A binder for this site on SdhE, an FAD assembly factor from Betaproteobacteria, faces a mixed surface. Aromatic rings and leucines lie among aspartates and glutamates, so covering the oily side chains means approaching charged ones that prefer to stay in water.

The target sequence: MRWSGVPSERTDDQGRQQQRLRWHCRRALLELDLVFQRFWLKAGDGLGDEDAAALERLLEMEDHDLWELVSGRRETDDPRLKGIVAQLRQA

The starting design, a 69-residue helical minibinder: QSEEEEEERRRLMRRGLRLLVRAIRKVRRLGGSSAEVSRLISAFRAALLSEDSIGAAREMIRFYESVLQ

Co-folded model of the target and the binder:
């Protein structure tokens, strides 16, 4: 079945807004990748098993939720994650 | 297309991050050296910085999967 949606002035505006949102999401994900790159440079062989386990838990989160924690827009209530989140924020 | 490629890159990089952490933990559990951990991290950096980021991400994942075998 082909898309039956009709392109219109409104659809073009929504398309441009969606593209801007996708651009911002992609930029946020690029910045998250850079955070992890910097983090892994600093961690070296110093990442303890507790921090590695915490990071494994963080990486199960959706990318958007993870970025909100790492960027500081949201806080975690899980005490096991607070330390690794602080390290990611400082990376 | 371009959107599909960006989504694929993101998916591969997120999977690579998960595998990286698991690989580090396995290498340390088996008594591996800091040099072995550094090689795992270097593969992540290579994938992030590559102009062919999808290809490099796939190579990174294959490396981590071989470590985790």

Every structure and effect described here came from computation, not from experiment.

The first variant changed Val21 to Leu in the binder's first helix, where the valine nestled against the target's Leu55, Glu56 and Leu59. Under this mutation, the predicted interface became far weaker. No reliable binding pose emerged, possibly because the longer leucine did not fit the space.

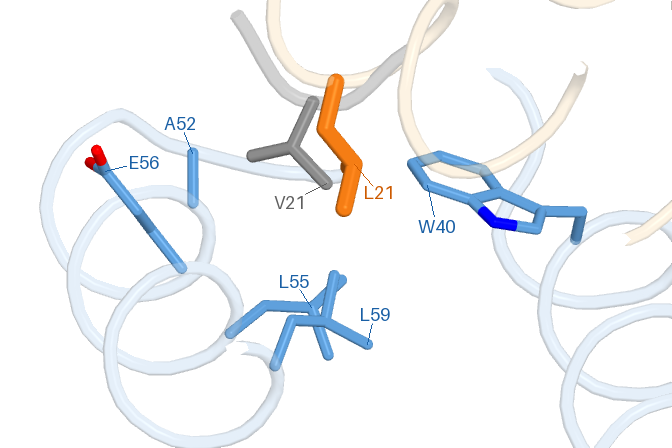
Val21 to Leu, with the old side chain in gray, the new one in orange, and target residues including Leu55, Glu56 and Leu59 in blue. The close-ups each come from a single predicted structure, whose polar contacts are dashed; only those that persist from model to model count as bonds in the text.

Arg14 to Gln replaced a first-helix residue that formed a salt bridge with the target's Asp63. Engineered into the starting design, it loosened predicted binding. The binder's placement was uncertain, although a neutral glutamine could not have kept that bridge.

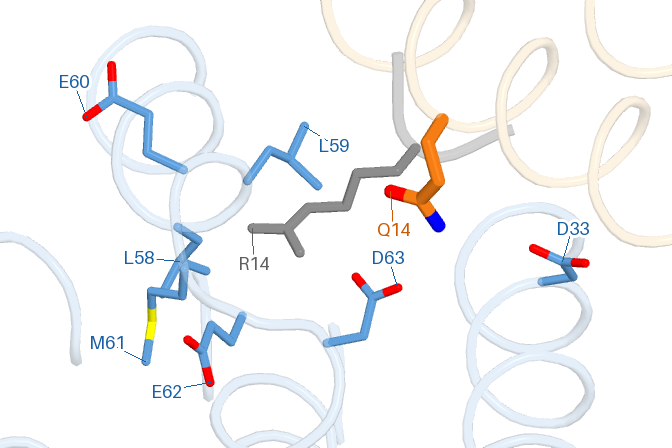
Arg14 to Gln, with target residues including Asp33 and Asp63.

Arg9 to Glu came together with Arg14 to Lys. The binder's Arg9 had no consistent partner, while Arg14 paired with the target's Asp63. Modelled in complex, this variant was seemingly a much weaker binder. It had no dependable pose, and the loss could not be assigned to either mutation.

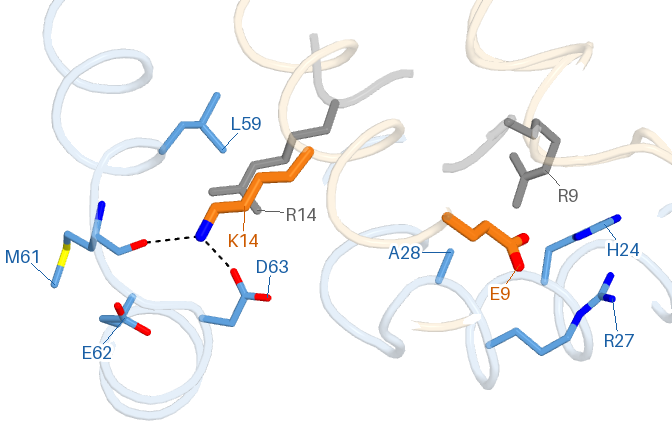
Arg9 to Glu and Arg14 to Lys, with target residues including Arg27 and Asp63.

Arg14 to Asp reversed the charge facing the target's Asp63, while Leu17 to Ile reshaped a first-helix contact with its Phe36 and Leu59. Per the model, binding moved neither appreciably up nor down. Ile17 kept the leucine's partners, and Asp14 sat near the like-charged target Asp33. These contacts did not explain the tolerance, and neither mutation was kept.

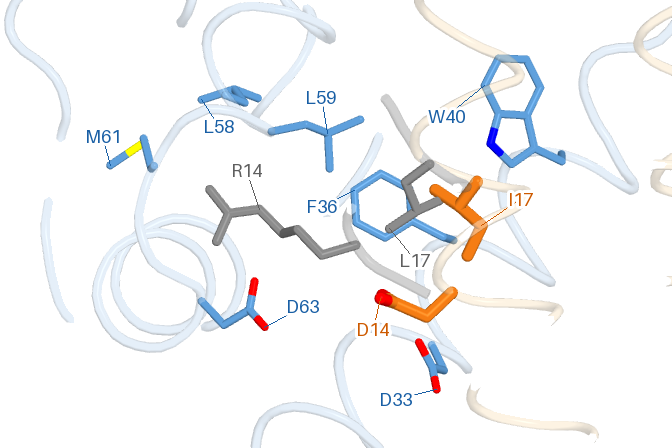
Arg14 to Asp and Leu17 to Ile, with the target's Asp33, Phe36, Leu59 and Asp63.

Arg25 to Leu replaced a first-helix residue that lay against the target's Ala52 and Ala53 and formed a salt bridge with its Glu56. Under this mutation, the predicted interface became far stronger. Leu25 rested on Ala52, suggesting that this small nonpolar patch suited a compact hydrocarbon better than a flexible, charged chain. Elsewhere, binder Arg10 gained a salt bridge to target Asp33, and binder Leu48 left target Gln37. This became the best design so far.

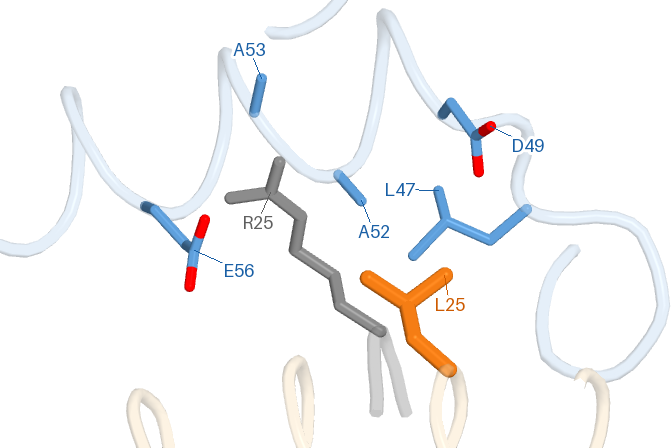
Arg25 to Leu, with the target's Ala52, Ala53 and Glu56.

Arg18 to Lys altered a first-helix residue that leaned on the target's Leu59 and hydrogen-bonded to its backbone. Built into the Leu25 design, it greatly loosened predicted binding. Lysine kept the packing but lost the hydrogen bond, and links from binder Arg10 to target Asp63 and binder Phe44 to target Gln37 disappeared. Arginine's longer reach may have helped anchor this particular pose.

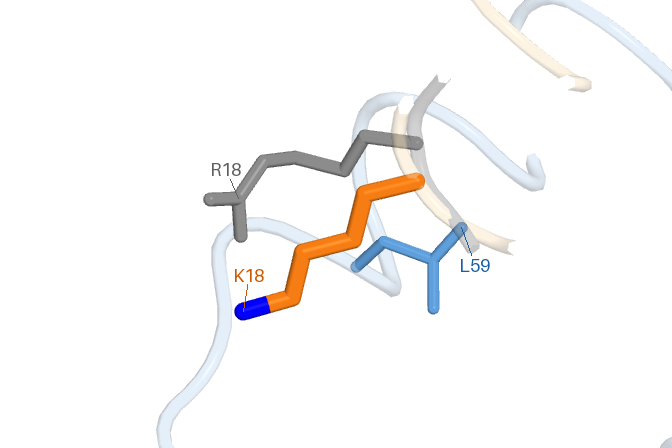
Arg18 to Lys beside the target's Leu59.

The same Arg18 to Lys mutation was paired with Ser34 to Asp, in the binder's second helix, where the serine hydrogen-bonded to the target's Asp45. The modelled variant appeared to be a much weaker binder. The pose shifted, Lys18 again lacked the backbone bond, and Asp34 only grazed Asp45. Like charges may have repelled, but Lys18 alone had already caused a large drop.

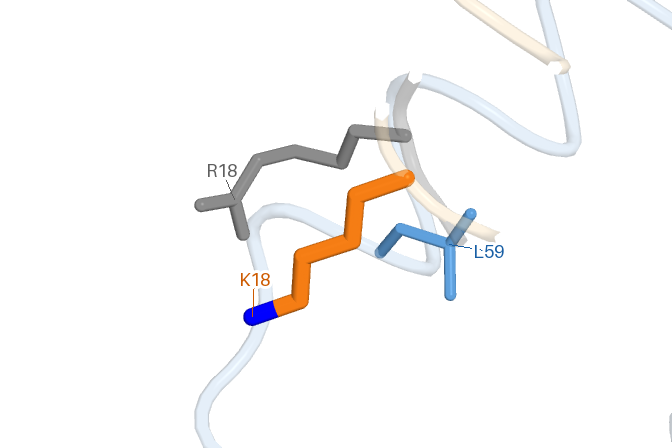
Arg18 to Lys in the paired variant, with the target's Leu59.

Arg18 to Phe put a ring in place of the hydrogen-bond donor at the target's Leu59. Per the model, binding moved sharply downward. Phe18 merely brushed target Leu59 and Glu60, and the binder's Glu3 and Glu6 let go of the target's Arg22 and Arg26. New second-helix contacts with target Trp40 and Gln37 apparently did not compensate.

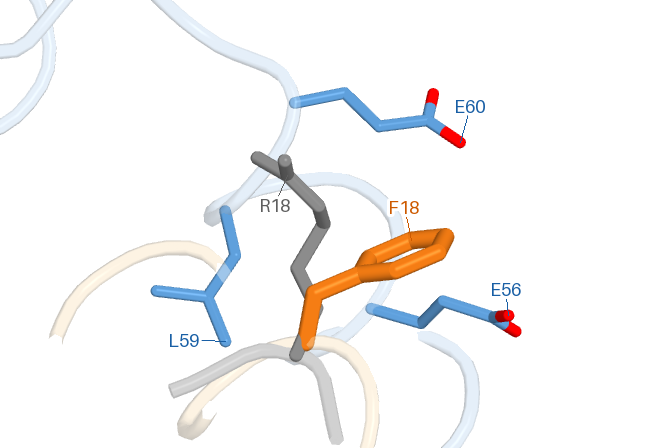
Arg18 to Phe, with the target's Glu56, Leu59 and Glu60.

Ser34 to Tyr enlarged the binder residue that hydrogen-bonded to the target's Asp45. The computed interface became far weaker, with no trustworthy pose. Tyrosine carries its hydroxyl much farther out, so perhaps only a small side chain fitted beside this target loop.

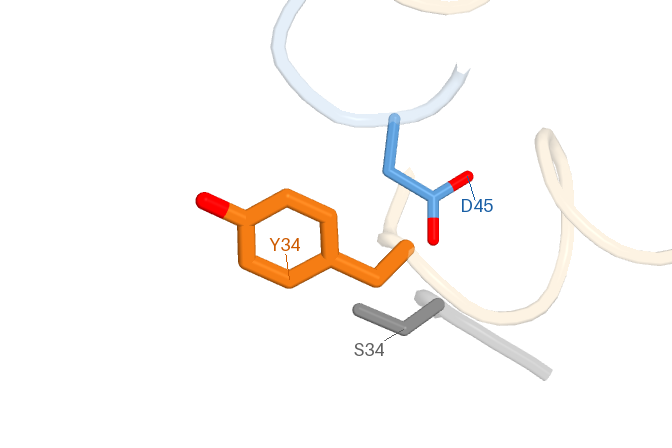
Ser34 to Tyr, with the target's Asp45.

Arg28 to Trp changed a first-helix residue that touched the target's Asp45 and hydrogen-bonded to the backbone there and at Leu47. Engineered into the best design so far, it markedly loosened predicted binding. The arrangement was uncertain, but a rigid indole probably could not reproduce arginine's hold on the loop.

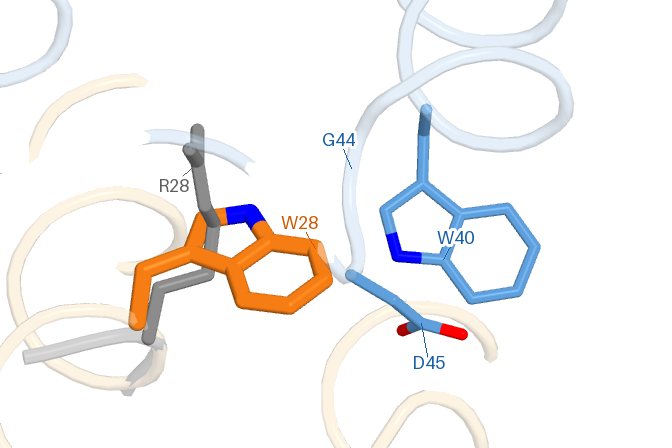
Arg28 to Trp, with the old binder laid onto the new pose near the target's Trp40, Gly44 and Asp45.

Met13 to Phe was combined with Arg18 to Lys. In the first helix, Met13 only skimmed the target's Asp33, while Arg18 held the backbone of its Leu59. Modelled in complex, this variant was seemingly a stronger binder. Phe13 had no persistent target contact and Lys18 simply lay against Leu59, but the pose shifted. Binder Arg10 settled on target Asp33, binder Leu17 reached target Trp40, and binder Arg22 formed a salt bridge with target Glu60, while the binder's Glu3 and Glu6 lost contacts. Since Lys18 alone had fared poorly, Phe13 seemed to make the difference, perhaps by changing how the helix sat. Both mutations were carried forward.

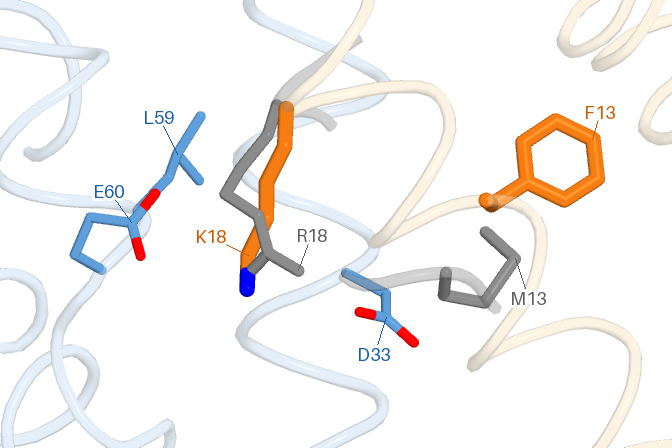
Met13 to Phe and Arg18 to Lys, with the target's Asp33, Leu59 and Glu60.

Arg22 to Met and Arg28 to Glu came next. Arg22 had touched the target's Glu56 and paired with its Glu60, while Arg28 now engaged the target's Leu47 backbone and Asp49. Computed binding moved steeply downward, leaving no credible pose. Making the binder more negative opposite acidic residues was a plausible cause, though neither mutation was tested alone.

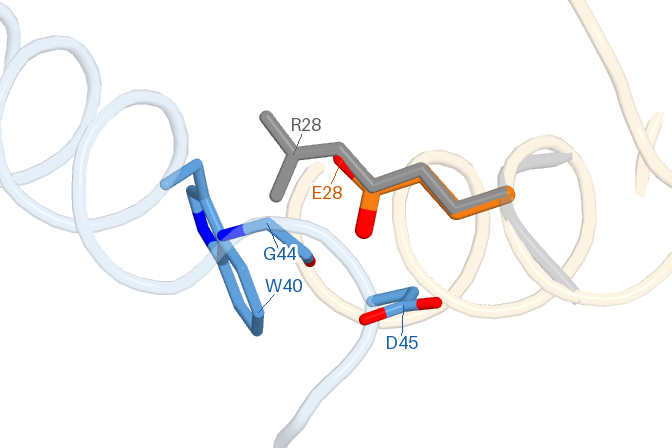
Arg28 to Glu, with the old binder overlaid on the new pose near the target's Trp40, Gly44 and Asp45.

Arg14 to Tyr replaced a side chain that by now bridged the target's Asp33 and Asp63. Under this mutation, the predicted interface became far weaker, and the binder could not be placed reliably. Lost charge pairing may have contributed, although the earlier Asp14 variant had managed without it.

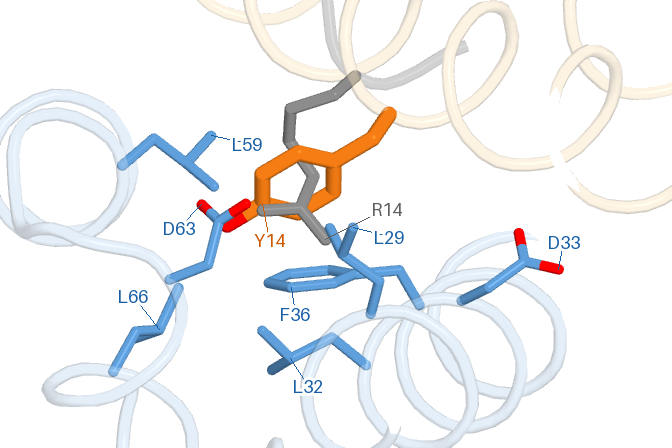
Arg14 to Tyr, with target residues including Asp33, Phe36 and Asp63.

Lys18 to Phe changed the binder residue resting on the target's Leu59. Introduced into the best design so far, it greatly loosened predicted binding. The ring still met Leu59, and binder Arg45 gained a hydrogen bond to the backbone of target Ala43, but binder Arg22 parted from target Glu60 and binder Ile41 from target Gly44. This acidic neighborhood may have preferred a flexible, positive side chain.

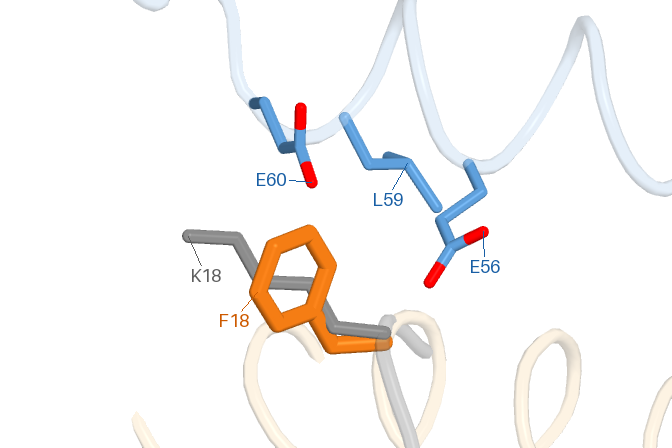
Lys18 to Phe, with the target's Glu56, Leu59 and Glu60.

Leu25 to Tyr and Phe44 to Lys altered both binder helices. Leu25 had covered the target's Ala52, Ala53 and Glu56, and Phe44 its Trp40. The modelled variant looked like a much weaker binder and had no well-defined pose. Crowding at the alanines, a charge beside the tryptophan, or both could have been responsible.

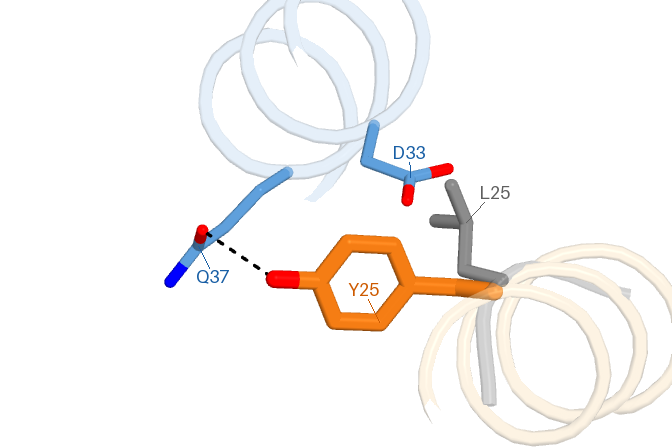
Leu25 to Tyr, with the old binder laid onto the new pose near the target's Asp33 and Gln37.

Arg14 to Ser shortened the binder residue spanning the target's Asp33 and Asp63. Per the model, binding fell a long way. No dependable pose remained, and as with tyrosine, the missing salt bridges offered a likely but incomplete explanation.

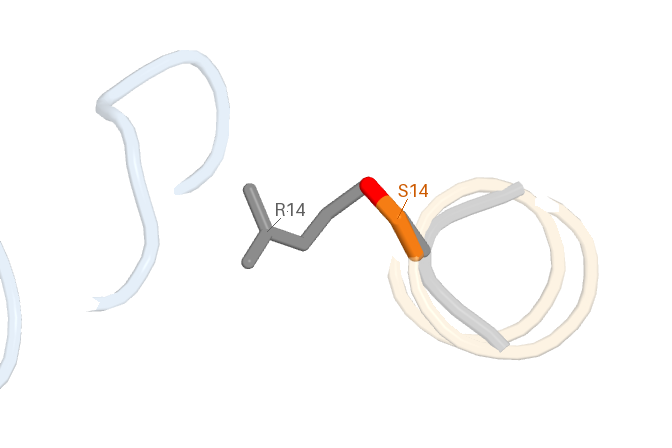
Arg14 to Ser, with the old binder overlaid on the new pose and no target residue close enough to draw.

Lys18 to Met was joined by Arg45 to Phe. Lys18 had touched the target's Leu59, while Arg45, in the second helix, lay along target Leu41 and hydrogen-bonded to the backbone of target Trp40. The computed interface became far weaker, with its geometry unresolved. Each mutation removed a positive charge and a hydrogen-bond donor, so either might have mattered.

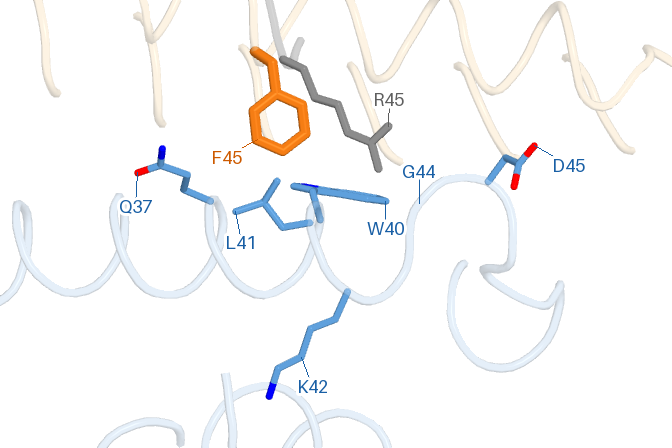
Arg45 to Phe, with target residues including Gln37, Trp40 and Leu41.

Leu17 to Met changed the binder residue seated among the target's Phe36, Trp40 and Leu59. Engineered into the best design so far, it tightened predicted binding. Met17 kept those partners, binder Val21 now reached Trp40 too, and binder Ile41 moved from target Gly44 to Gly46. Unbranched, flexible methionine may have let the surfaces settle together more closely. The mutation was kept.

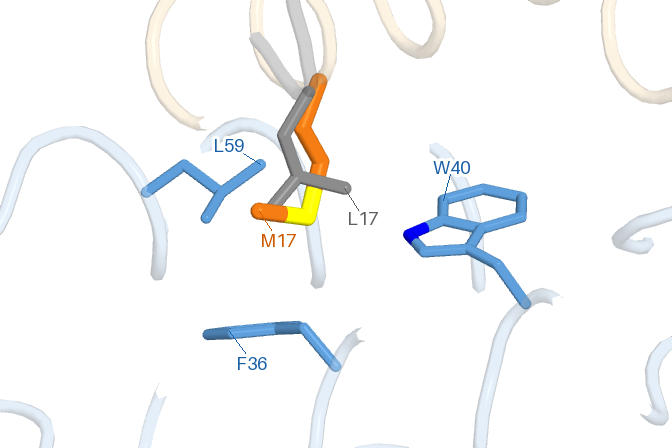
Leu17 to Met, with the target's Phe36, Trp40 and Leu59.

Glu6 to Met accompanied Arg45 to Gln. Glu6, early in the first helix, had no regular partner, while Arg45 held the target's Trp40 backbone and Leu41. Modelled binding stayed about level. In a shifted pose, Met6 met target Arg26 and Gln45 met target Gln37. The binder's Arg10 and Arg14 gained hydrogen bonds to the target backbone, but its Met17 left target Trp40 and its Val21 left target Ala52. Gains and losses may have cancelled, and the pair was not adopted.

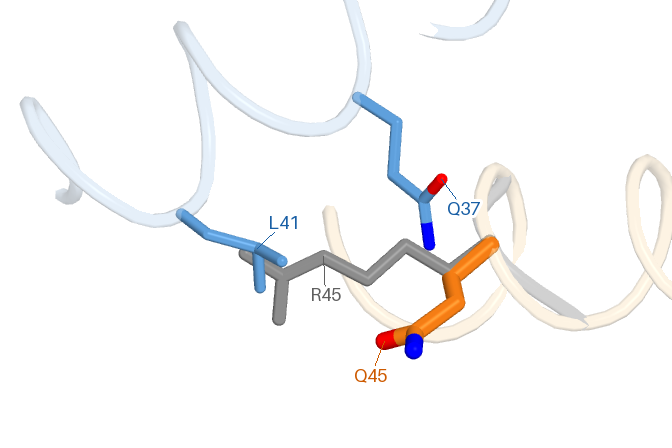
Arg45 to Gln, with the old binder laid onto the new pose near the target's Gln37 and Leu41.

The best design overall carried Met13 to Phe, Leu17 to Met, Arg18 to Lys and Arg25 to Leu. It had a confidently modelled interface and was predicted to bind far better than the start.

Its sequence: QSEEEEEERRRLFRRGMKLLVRAILKVRRLGGSSAEVSRLISAFRAALLSEDSIGAAREMIRFYESVLQ

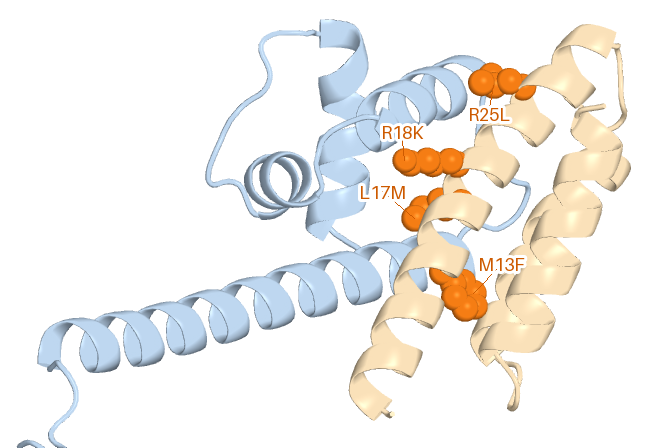
The whole final complex, with the target in pale blue, the binder in pale orange and the side chains that differ from the start as orange spheres.

The predictions favored a closely fitted nonpolar center. Binder Met17, Leu20, Val21, Ile41 and Phe44 gathered around the target's Trp40, and binder Leu25 covered the target's Ala52 and Ala53. Shape mattered here, with methionine preferred over leucine at binder position 17, valine over leucine at 21, and leucine over arginine at 25.

Around that center, they favored long, positive side chains on the binder: Arg14 between target Asp33 and Asp63, Arg28 at the target's Leu47 backbone and Asp49, and arginine at position 18, or lysine when Phe13 accompanied it. They argued against aromatic rings at binder positions 14, 18, 28 and 34, and against stripping the positive charge from positions 22 and 28 together. Because the same mutation could fare differently in different company, these preferences are best applied with the whole pose in mind.